Student: What surface of the target does this nanobody cover? The target is a MoaD/ThiS family protein from an Anaerolineae bacterium.

Target sequence: MAETDSITIRVRLGAGLVPKAGNPRLTVTLDADATVADLVSYLREQEPTLAHKLTVAIPMVAGQHAALSQLLQSGQEVALLMPVAGG

Starting nanobody: QVQLAESGGGLVQAGGSLRLSCAASGRTDRLYTMGWFRQAPGKERDFVAGIDLDDGSTYYADSVKGRFTITRDNYKNTLYLQMDSLKPEDTAVYYCKGSWFSSVIAGFESVWGQGTLVTVSS

A model of the two together, with the target as the first chain:
């Protein structure tokens, strides 16, 4: 039985979120039962100026679009990509 | 190092206007957002308005939408907050914030100004 209730998630912020920073990578600690939605909420709280972009960003895990309800596992990488303005 | 200095606070009657300024100096080229936050006595610091320094997009808290306008000087390094139709509940110390990504901590890093007091009397 684990004594800690947390997981560590690597987050990659894709183009359009922080273009000047060159797709920065973050390390985020969340509760062990955290979902993709919980990760996005945490990031919105950390940087409210980016909250609208974070709300519309597409979360990707292992190259696949992840549902907001999807549970996260420690050590996973989540990429947050801005939707392309397709015209 | 980035330094921020706010000015423009003061006492104003409800319905009045104030314009806050935030002068940024130092390594300002690293900033990707700037914004205004406010803290009323006994309250947490709340987001007011922000600007994405790359694409110029602006964002506002619901409580100030339509009344406050954030702008940036064309010669840059100065952020403004135009506050119109002020209400007593807007009374707070207003802080300027600048943010960047830090590869050292793998996270968001920010700097705050010292704050400027806005008091709105009824």

Tutor: It covers two short helical stretches with neighboring loops and strands. On the target, Leu13, Val18, Leu26 and Leu50 offer hydrophobic surface, while Lys20, Glu47, His52 and Lys53 offer charged or polar groups. Numbering runs sequentially along each chain, without an antibody scheme. All structures and outcomes here are computed, and none is confirmed by experiment.

Student: With the starting nanobody as the baseline, what does Asp52→Tyr/Tyr59→Asp do in CDR2?

Tutor: Predicted binding is greatly reduced. In the baseline, Asp52 forms a salt bridge with the target's Lys53, and Tyr59 rests against its Thr49 and His52. The variant has no reliable placement, so its contacts are unknown. Losing either the charge pair or the ring's packing could be responsible.

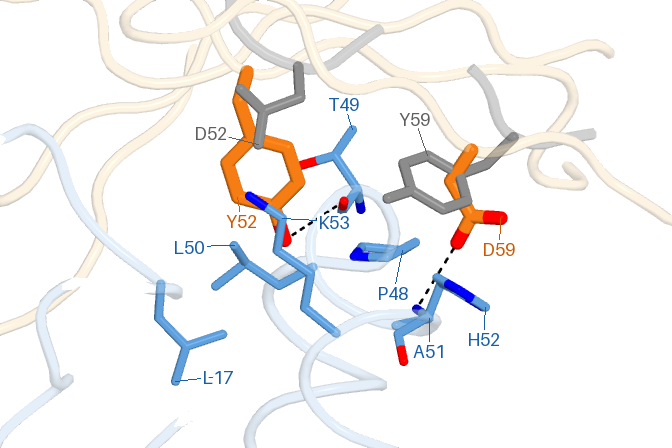
Asp52→Tyr/Tyr59→Asp near the target's Thr49, His52 and Lys53, with old side chains gray, new ones orange and target residues blue. Dashes in these pictures mark polar contacts in a single prediction; the text goes by what most predictions agree on, which may be fewer bonds.

Student: What about Lys97→Tyr, in CDR3?

Tutor: It is expected to reduce affinity. Lys97 pairs with the target's Glu47, and a bulky, neutral tyrosine cannot supply that salt bridge. Charge or size may matter, but the modelled arrangement is too uncertain to say which.

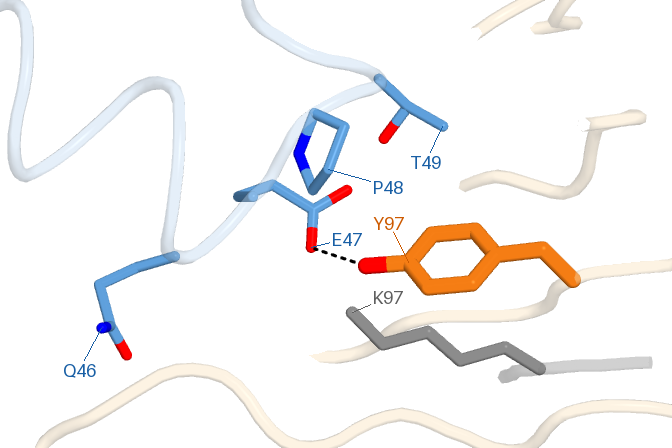
Lys97→Tyr near the target's Gln46, Glu47 and Pro48.

Student: And Asp52→Asn by itself?

Tutor: Predicted binding is reduced, and no dependable complex emerges. Asparagine keeps nearly the same shape but drops the negative charge facing the target's Lys53. That suggests the charge itself is useful.

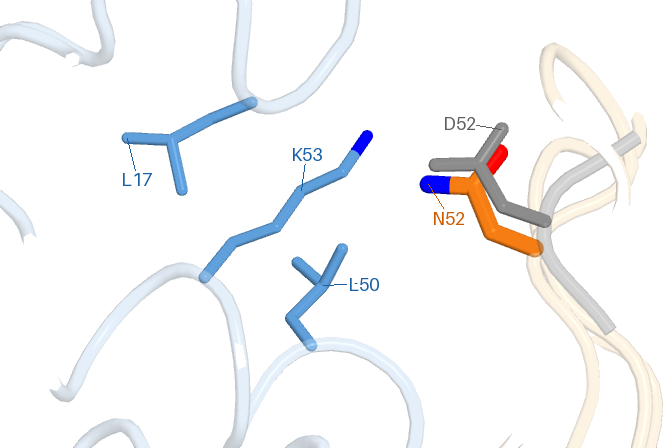
Asp52→Asn with the target's Leu17, Leu50 and Lys53.

Student: How does Asp55→Asn, also in CDR2, fare?

Tutor: This mutation is expected to reduce affinity too. Asp55 also forms a salt bridge with the target's Lys53, and the neutral variant cannot be placed with confidence. At this stage, the lysine seems to favor having both acids nearby.

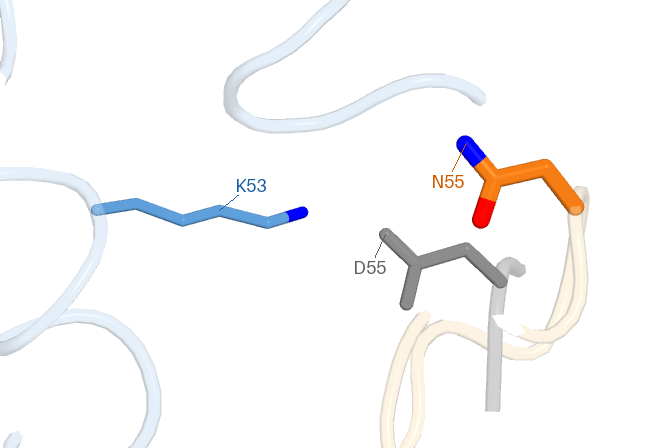
Asp55→Asn beside the target's Lys53.

Student: What happens with Gly50→Leu in the same CDR?

Tutor: Predicted binding falls sharply. The binder's Gly50 only grazes the target's Thr49. There is no trustworthy structure for the variant, but glycine has no side chain, and leucine may crowd a spot where the proteins approach closely.

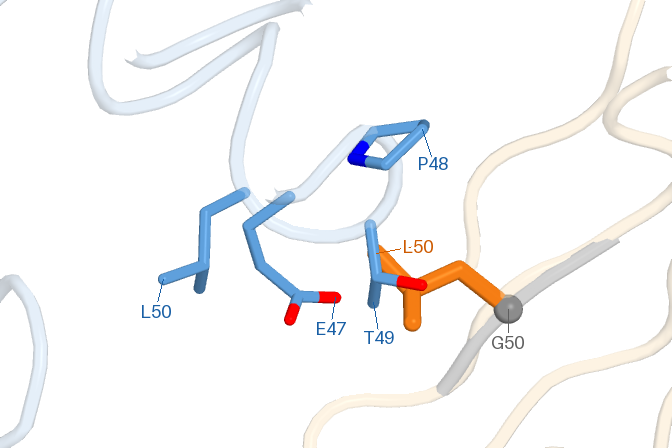
Gly50→Leu laid onto the earlier design's pose, near the target's Pro48, Thr49 and Leu50.

Student: What does Asp29→Ser/Tyr32→Glu do in CDR1?

Tutor: The pair is expected to enhance affinity and becomes the baseline. Asp29 only brushed the target's Lys20, whereas Ser29 makes a backbone hydrogen bond to it. Tyr32 packed against the target's Val18 and Leu50. Glu32 lies against Val18 and Lys20 and hydrogen-bonds to the backbone of Lys20 and Ala21, plausibly because a carboxylate suits exposed backbone NH groups.

Elsewhere, the binder's Thr33 switches its hydrogen bond from the target's Glu47 to Thr49, Phe37 gains packing on Thr49, and Asp52 on Lys53. In CDR3, Ala106 loses its backbone bond to the target's Thr27, and Phe108 leaves Leu26. Neither mutation can take the credit alone.

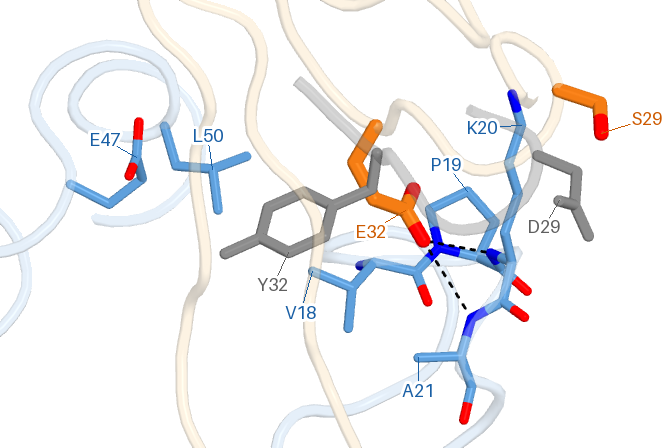
Asp29→Ser/Tyr32→Glu around the target's Val18, Lys20, Ala21 and Leu50.

Student: From there, how does Glu32→Leu/Phe108→Tyr turn out?

Tutor: Predicted binding is strongly reduced, with no clear docking arrangement. Leucine cannot make Glu32's side-chain hydrogen bonds. Tyrosine adds a hydroxyl to the CDR3 ring that sits among the target's Leu13, Val18, Glu47 and Leu50, a largely hydrophobic setting. Either change could be costly.

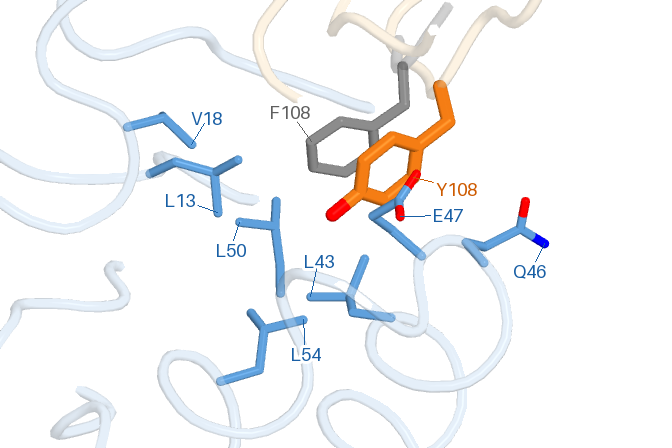
Phe108→Tyr among the target's Leu13, Val18, Glu47 and Leu50.

Student: And Ser57→Glu, in CDR2?

Tutor: Affinity is expected to drop. Ser57 lightly touches the target's His52 and Lys53, while Glu57 only skims Lys53 and forms no salt bridge. The binder's Glu32 loses its Val18 packing and its bond to the Lys20 backbone, and Phe101 loses the target's Leu13. The extra acid seems to unsettle the fit without finding a partner.

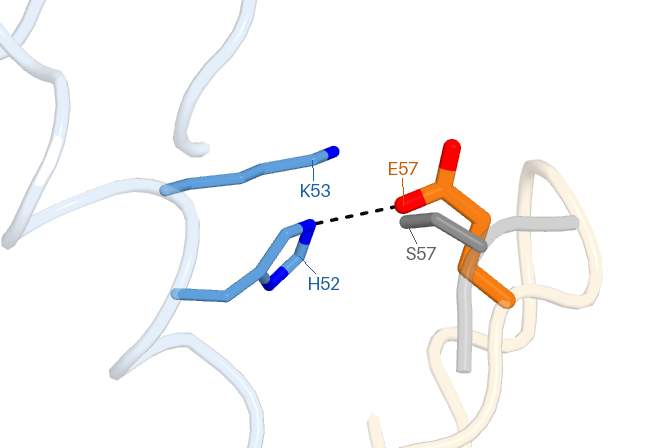
Ser57→Glu near the target's His52 and Lys53.

Student: What comes of Asp55→Glu/Phe108→Trp?

Tutor: Predicted binding is reduced. Glu55 keeps the salt bridge with the target's Lys53 and packs against it, while Asp52 loses that packing. Trp108 reaches the target's Leu43 but gives up Val18. The binder's Glu32 also loses Val18, along with its bond to the Ala21 backbone. The larger side chains may displace their neighbors, though their effects cannot be separated.

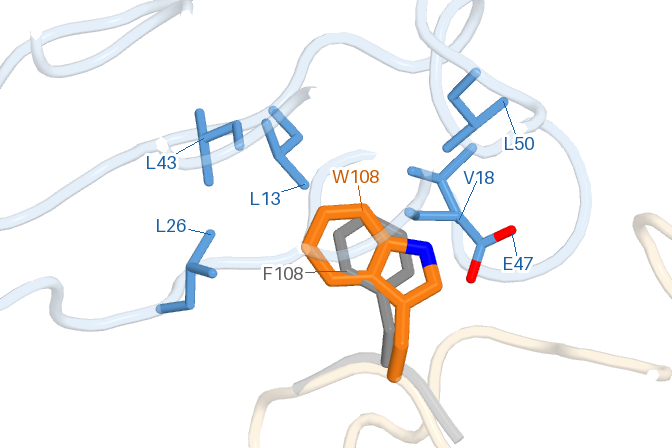
Phe108→Trp with the target's Leu13, Val18, Leu43 and Leu50.

Student: How about Ser29→Tyr/Ala106→Tyr?

Tutor: That pair is expected to reduce affinity substantially. In the baseline, Ser29 makes its backbone bond to the target's Lys20, and Ala106 just brushes the target's Arg25 and Leu26. Large rings might disturb either loop, but without a credible model of the complex, that remains a guess.

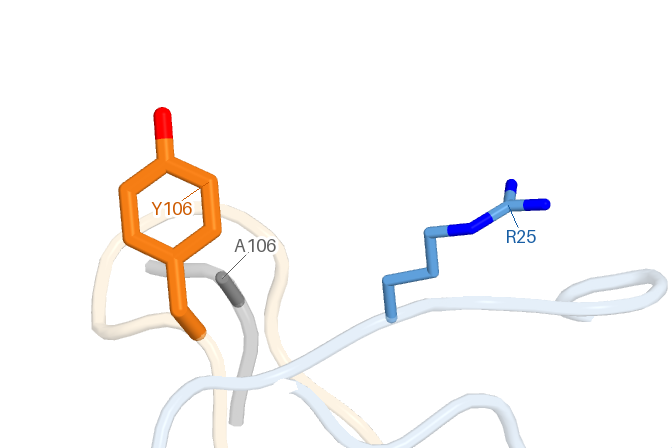
Ala106→Tyr beside the target's Arg25.

Student: What does Ala106→Ser do?

Tutor: Predicted binding is greatly reduced, and the nanobody's position becomes uncertain. Serine adds only a hydroxyl, and alanine's faint contact with the target's Arg25 and Leu26 does not explain so large an effect. Perhaps this position helps shape CDR3.

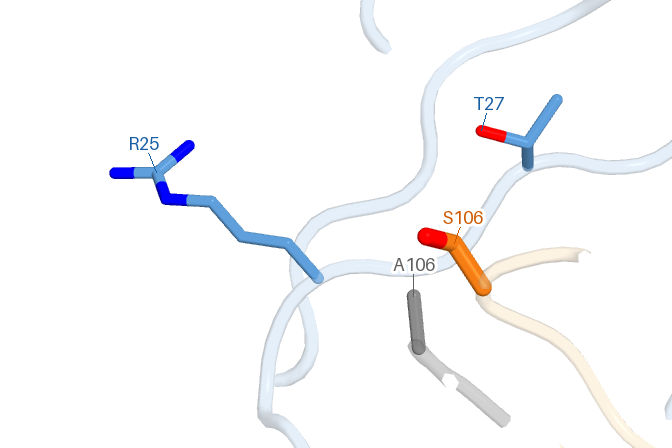
Ala106→Ser near the target's Arg25 and Thr27.

Student: And Gly35→Asp, at the end of CDR1?

Tutor: A large reduction in affinity is predicted. Gly35 lies just within reach of the target's Thr49. No convincing pose results, but aspartate would add bulk and put a negative charge near the target's Glu47, and either could be unfavorable.

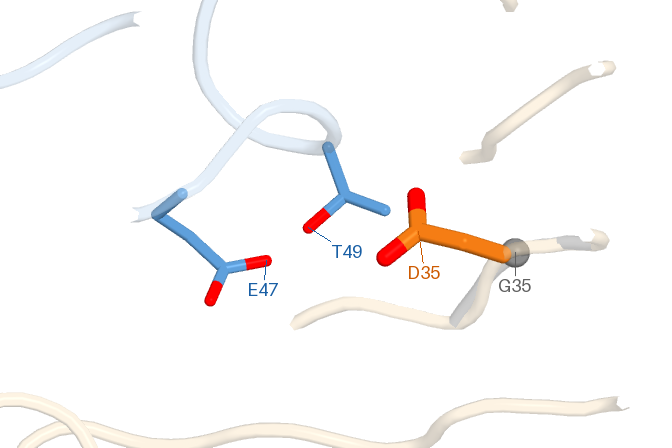
Gly35→Asp laid onto the earlier design's pose, near the target's Glu47 and Thr49.

Student: What is the effect of Arg30→Phe in CDR1?

Tutor: Predicted binding is improved, and the mutation joins the baseline. Both arginine and phenylalanine make only glancing contact with the target's Lys20. The binder's Ser29 even loses its backbone bond to Lys20, and Asp52 its packing on Lys53, so the contacts do not explain the gain. Removing a positive charge near Lys20 is one possible reason.

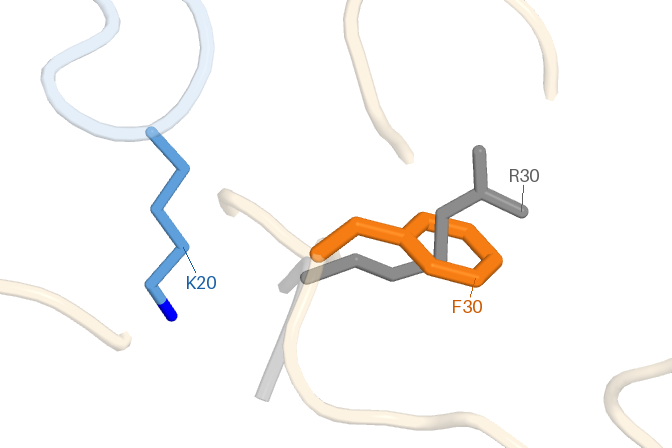
Arg30→Phe beside the target's Lys20.

Student: How does Gly50→Asp fare on that design?

Tutor: It is expected to reduce affinity markedly, and the complex is poorly defined. Hydrophobic leucine and charged aspartate both fare badly in place of this glycine, which suggests there is little room beside the target's Thr49.

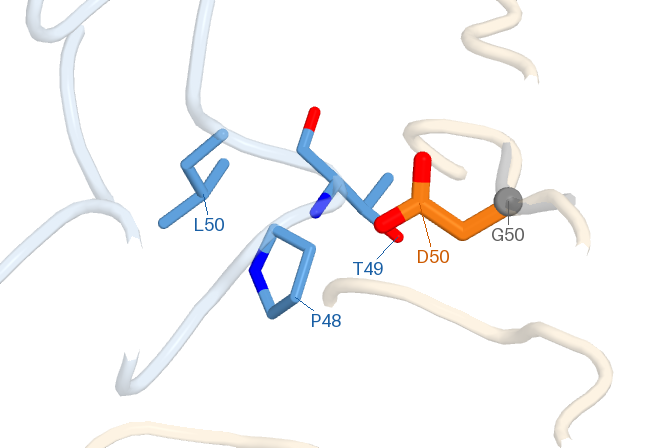
Gly50→Asp laid onto the earlier design's pose, near the target's Pro48, Thr49 and Leu50.

Student: What about Phe101→Tyr in CDR3?

Tutor: Predicted binding drops steeply. Phe101 nestles against the target's Leu13, Ala21, Pro24 and Leu26, all nonpolar. The variant cannot be positioned reliably, but burying a hydroxyl there without a hydrogen-bond partner would probably be costly.

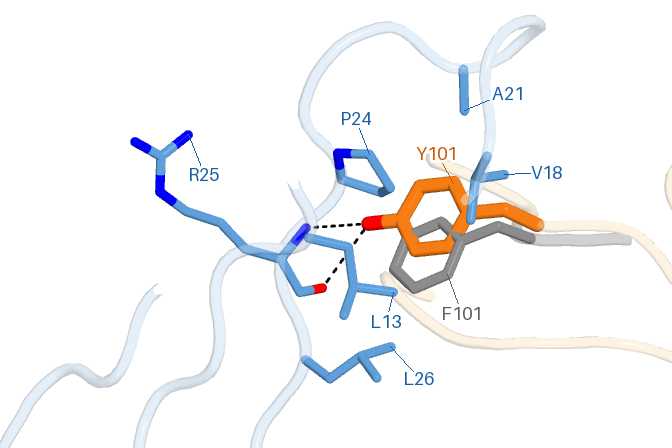
Phe101→Tyr among the target's Leu13, Ala21, Pro24 and Leu26.

Student: And Ala106→Tyr on its own?

Tutor: It is expected to reduce affinity. Tyrosine touches the target's Arg25 and Leu26 as lightly as alanine does, while the binder's Phe108 loses its packing on Leu13. Since serine also fares poorly, alanine may best preserve the loop shape that presents the neighboring phenylalanines.

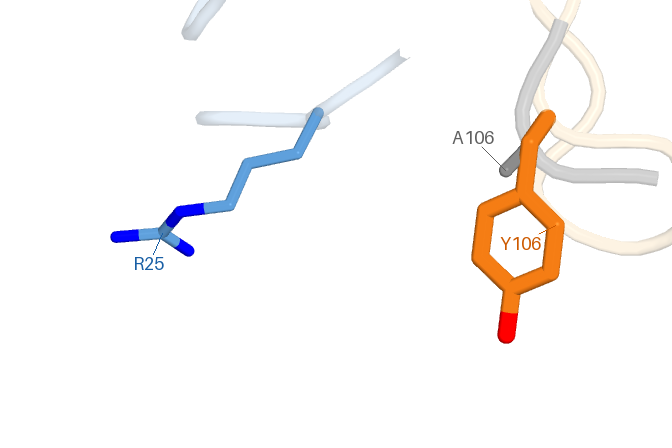
Ala106→Tyr next to the target's Arg25.

Student: What does Tyr59→Lys do in CDR2?

Tutor: It is expected to enhance affinity and is carried into the baseline. Tyr59 packed against the target's Thr49 and His52, whereas Lys59 only skirts Pro48 and Thr49. The binder's Asp52 and Asp55 now hydrogen-bond to His52, and Asp52 also packs against it. Removing the ring plausibly lets these acids reach the histidine. The gain comes even though Lys97 loses its salt bridge with the target's Glu47, so that bridge appears dispensable in this design.

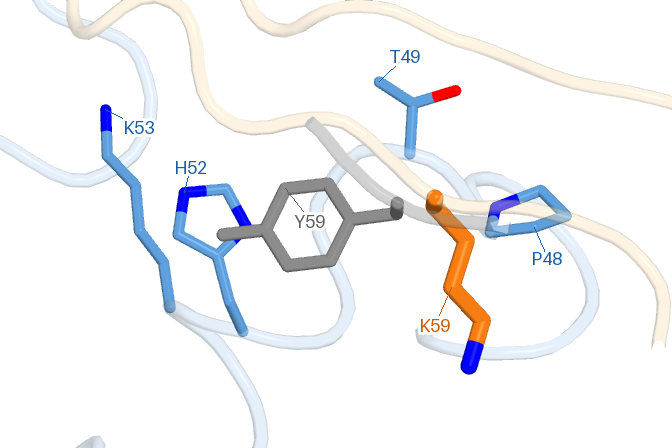
Tyr59→Lys near the target's Pro48, Thr49, His52 and Lys53.

Student: And Gly56→Asp, in the same loop?

Tutor: Predicted binding is reduced. Neither residue makes a lasting contact with the target, and the binder's Phe101 even gains packing on the target's Arg25, so the contacts offer no explanation. The CDR2 turn may need glycine's flexibility.

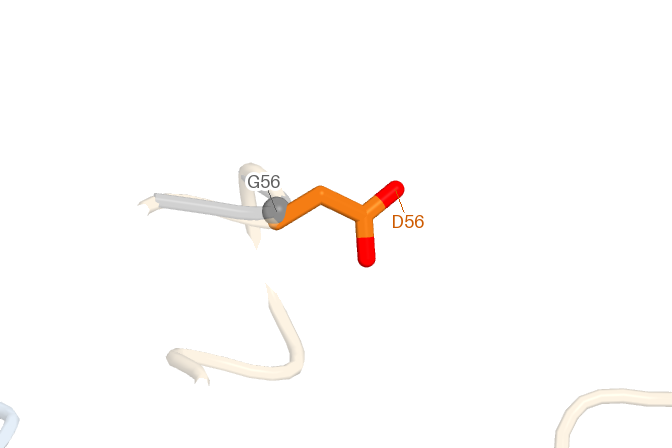
Gly56→Asp, with no target residue close enough to be drawn.

Student: Which design comes out best overall?

Tutor: The one carrying Asp29→Ser/Arg30→Phe/Tyr32→Glu/Tyr59→Lys. Its predicted binding is greatly improved over the start, and its interface is modelled with confidence.

Final nanobody: QVQLAESGGGLVQAGGSLRLSCAASGRTSFLETMGWFRQAPGKERDFVAGIDLDDGSTKYADSVKGRFTITRDNYKNTLYLQMDSLKPEDTAVYYCKGSWFSSVIAGFESVWGQGTLVTVSS

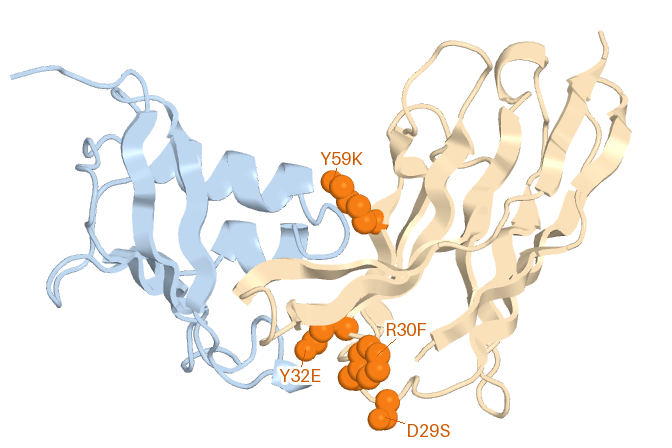
The whole final complex, with the target pale blue, the binder pale orange and side chains that differ from the start as orange spheres.

Student: So what does this target want from a binder?

Tutor: The predictions favor plain aromatic rings on its hydrophobic patch: the binder's Phe101 against the target's Leu13, Ala21, Pro24 and Leu26, and Phe108 against Leu13, Val18, Glu47 and Leu50. In CDR1, they favor Glu32 bonding to the backbone of the target's Lys20 and Ala21, with phenylalanine rather than arginine at binder position 30.

The target's His52 and Lys53 suit short acidic side chains. In the final model, the binder's Asp52 engages both, Asp54 pairs with Lys53, and Asp55 bonds to His52, with lysine preferred to tyrosine at nearby position 59. The binder's Thr33, Phe47 and Ser99 cover the target's stretch from Glu47 to Leu50.

The predictions argue against neutralizing the binder's Asp52 or Asp55, adding a hydroxyl to Phe101, putting tyrosine at 97, or adding acids at 56 or 57. They also favor keeping Gly35, Gly50 and Ala106, small residues that hardly touch the target yet tolerate none of the replacements tried.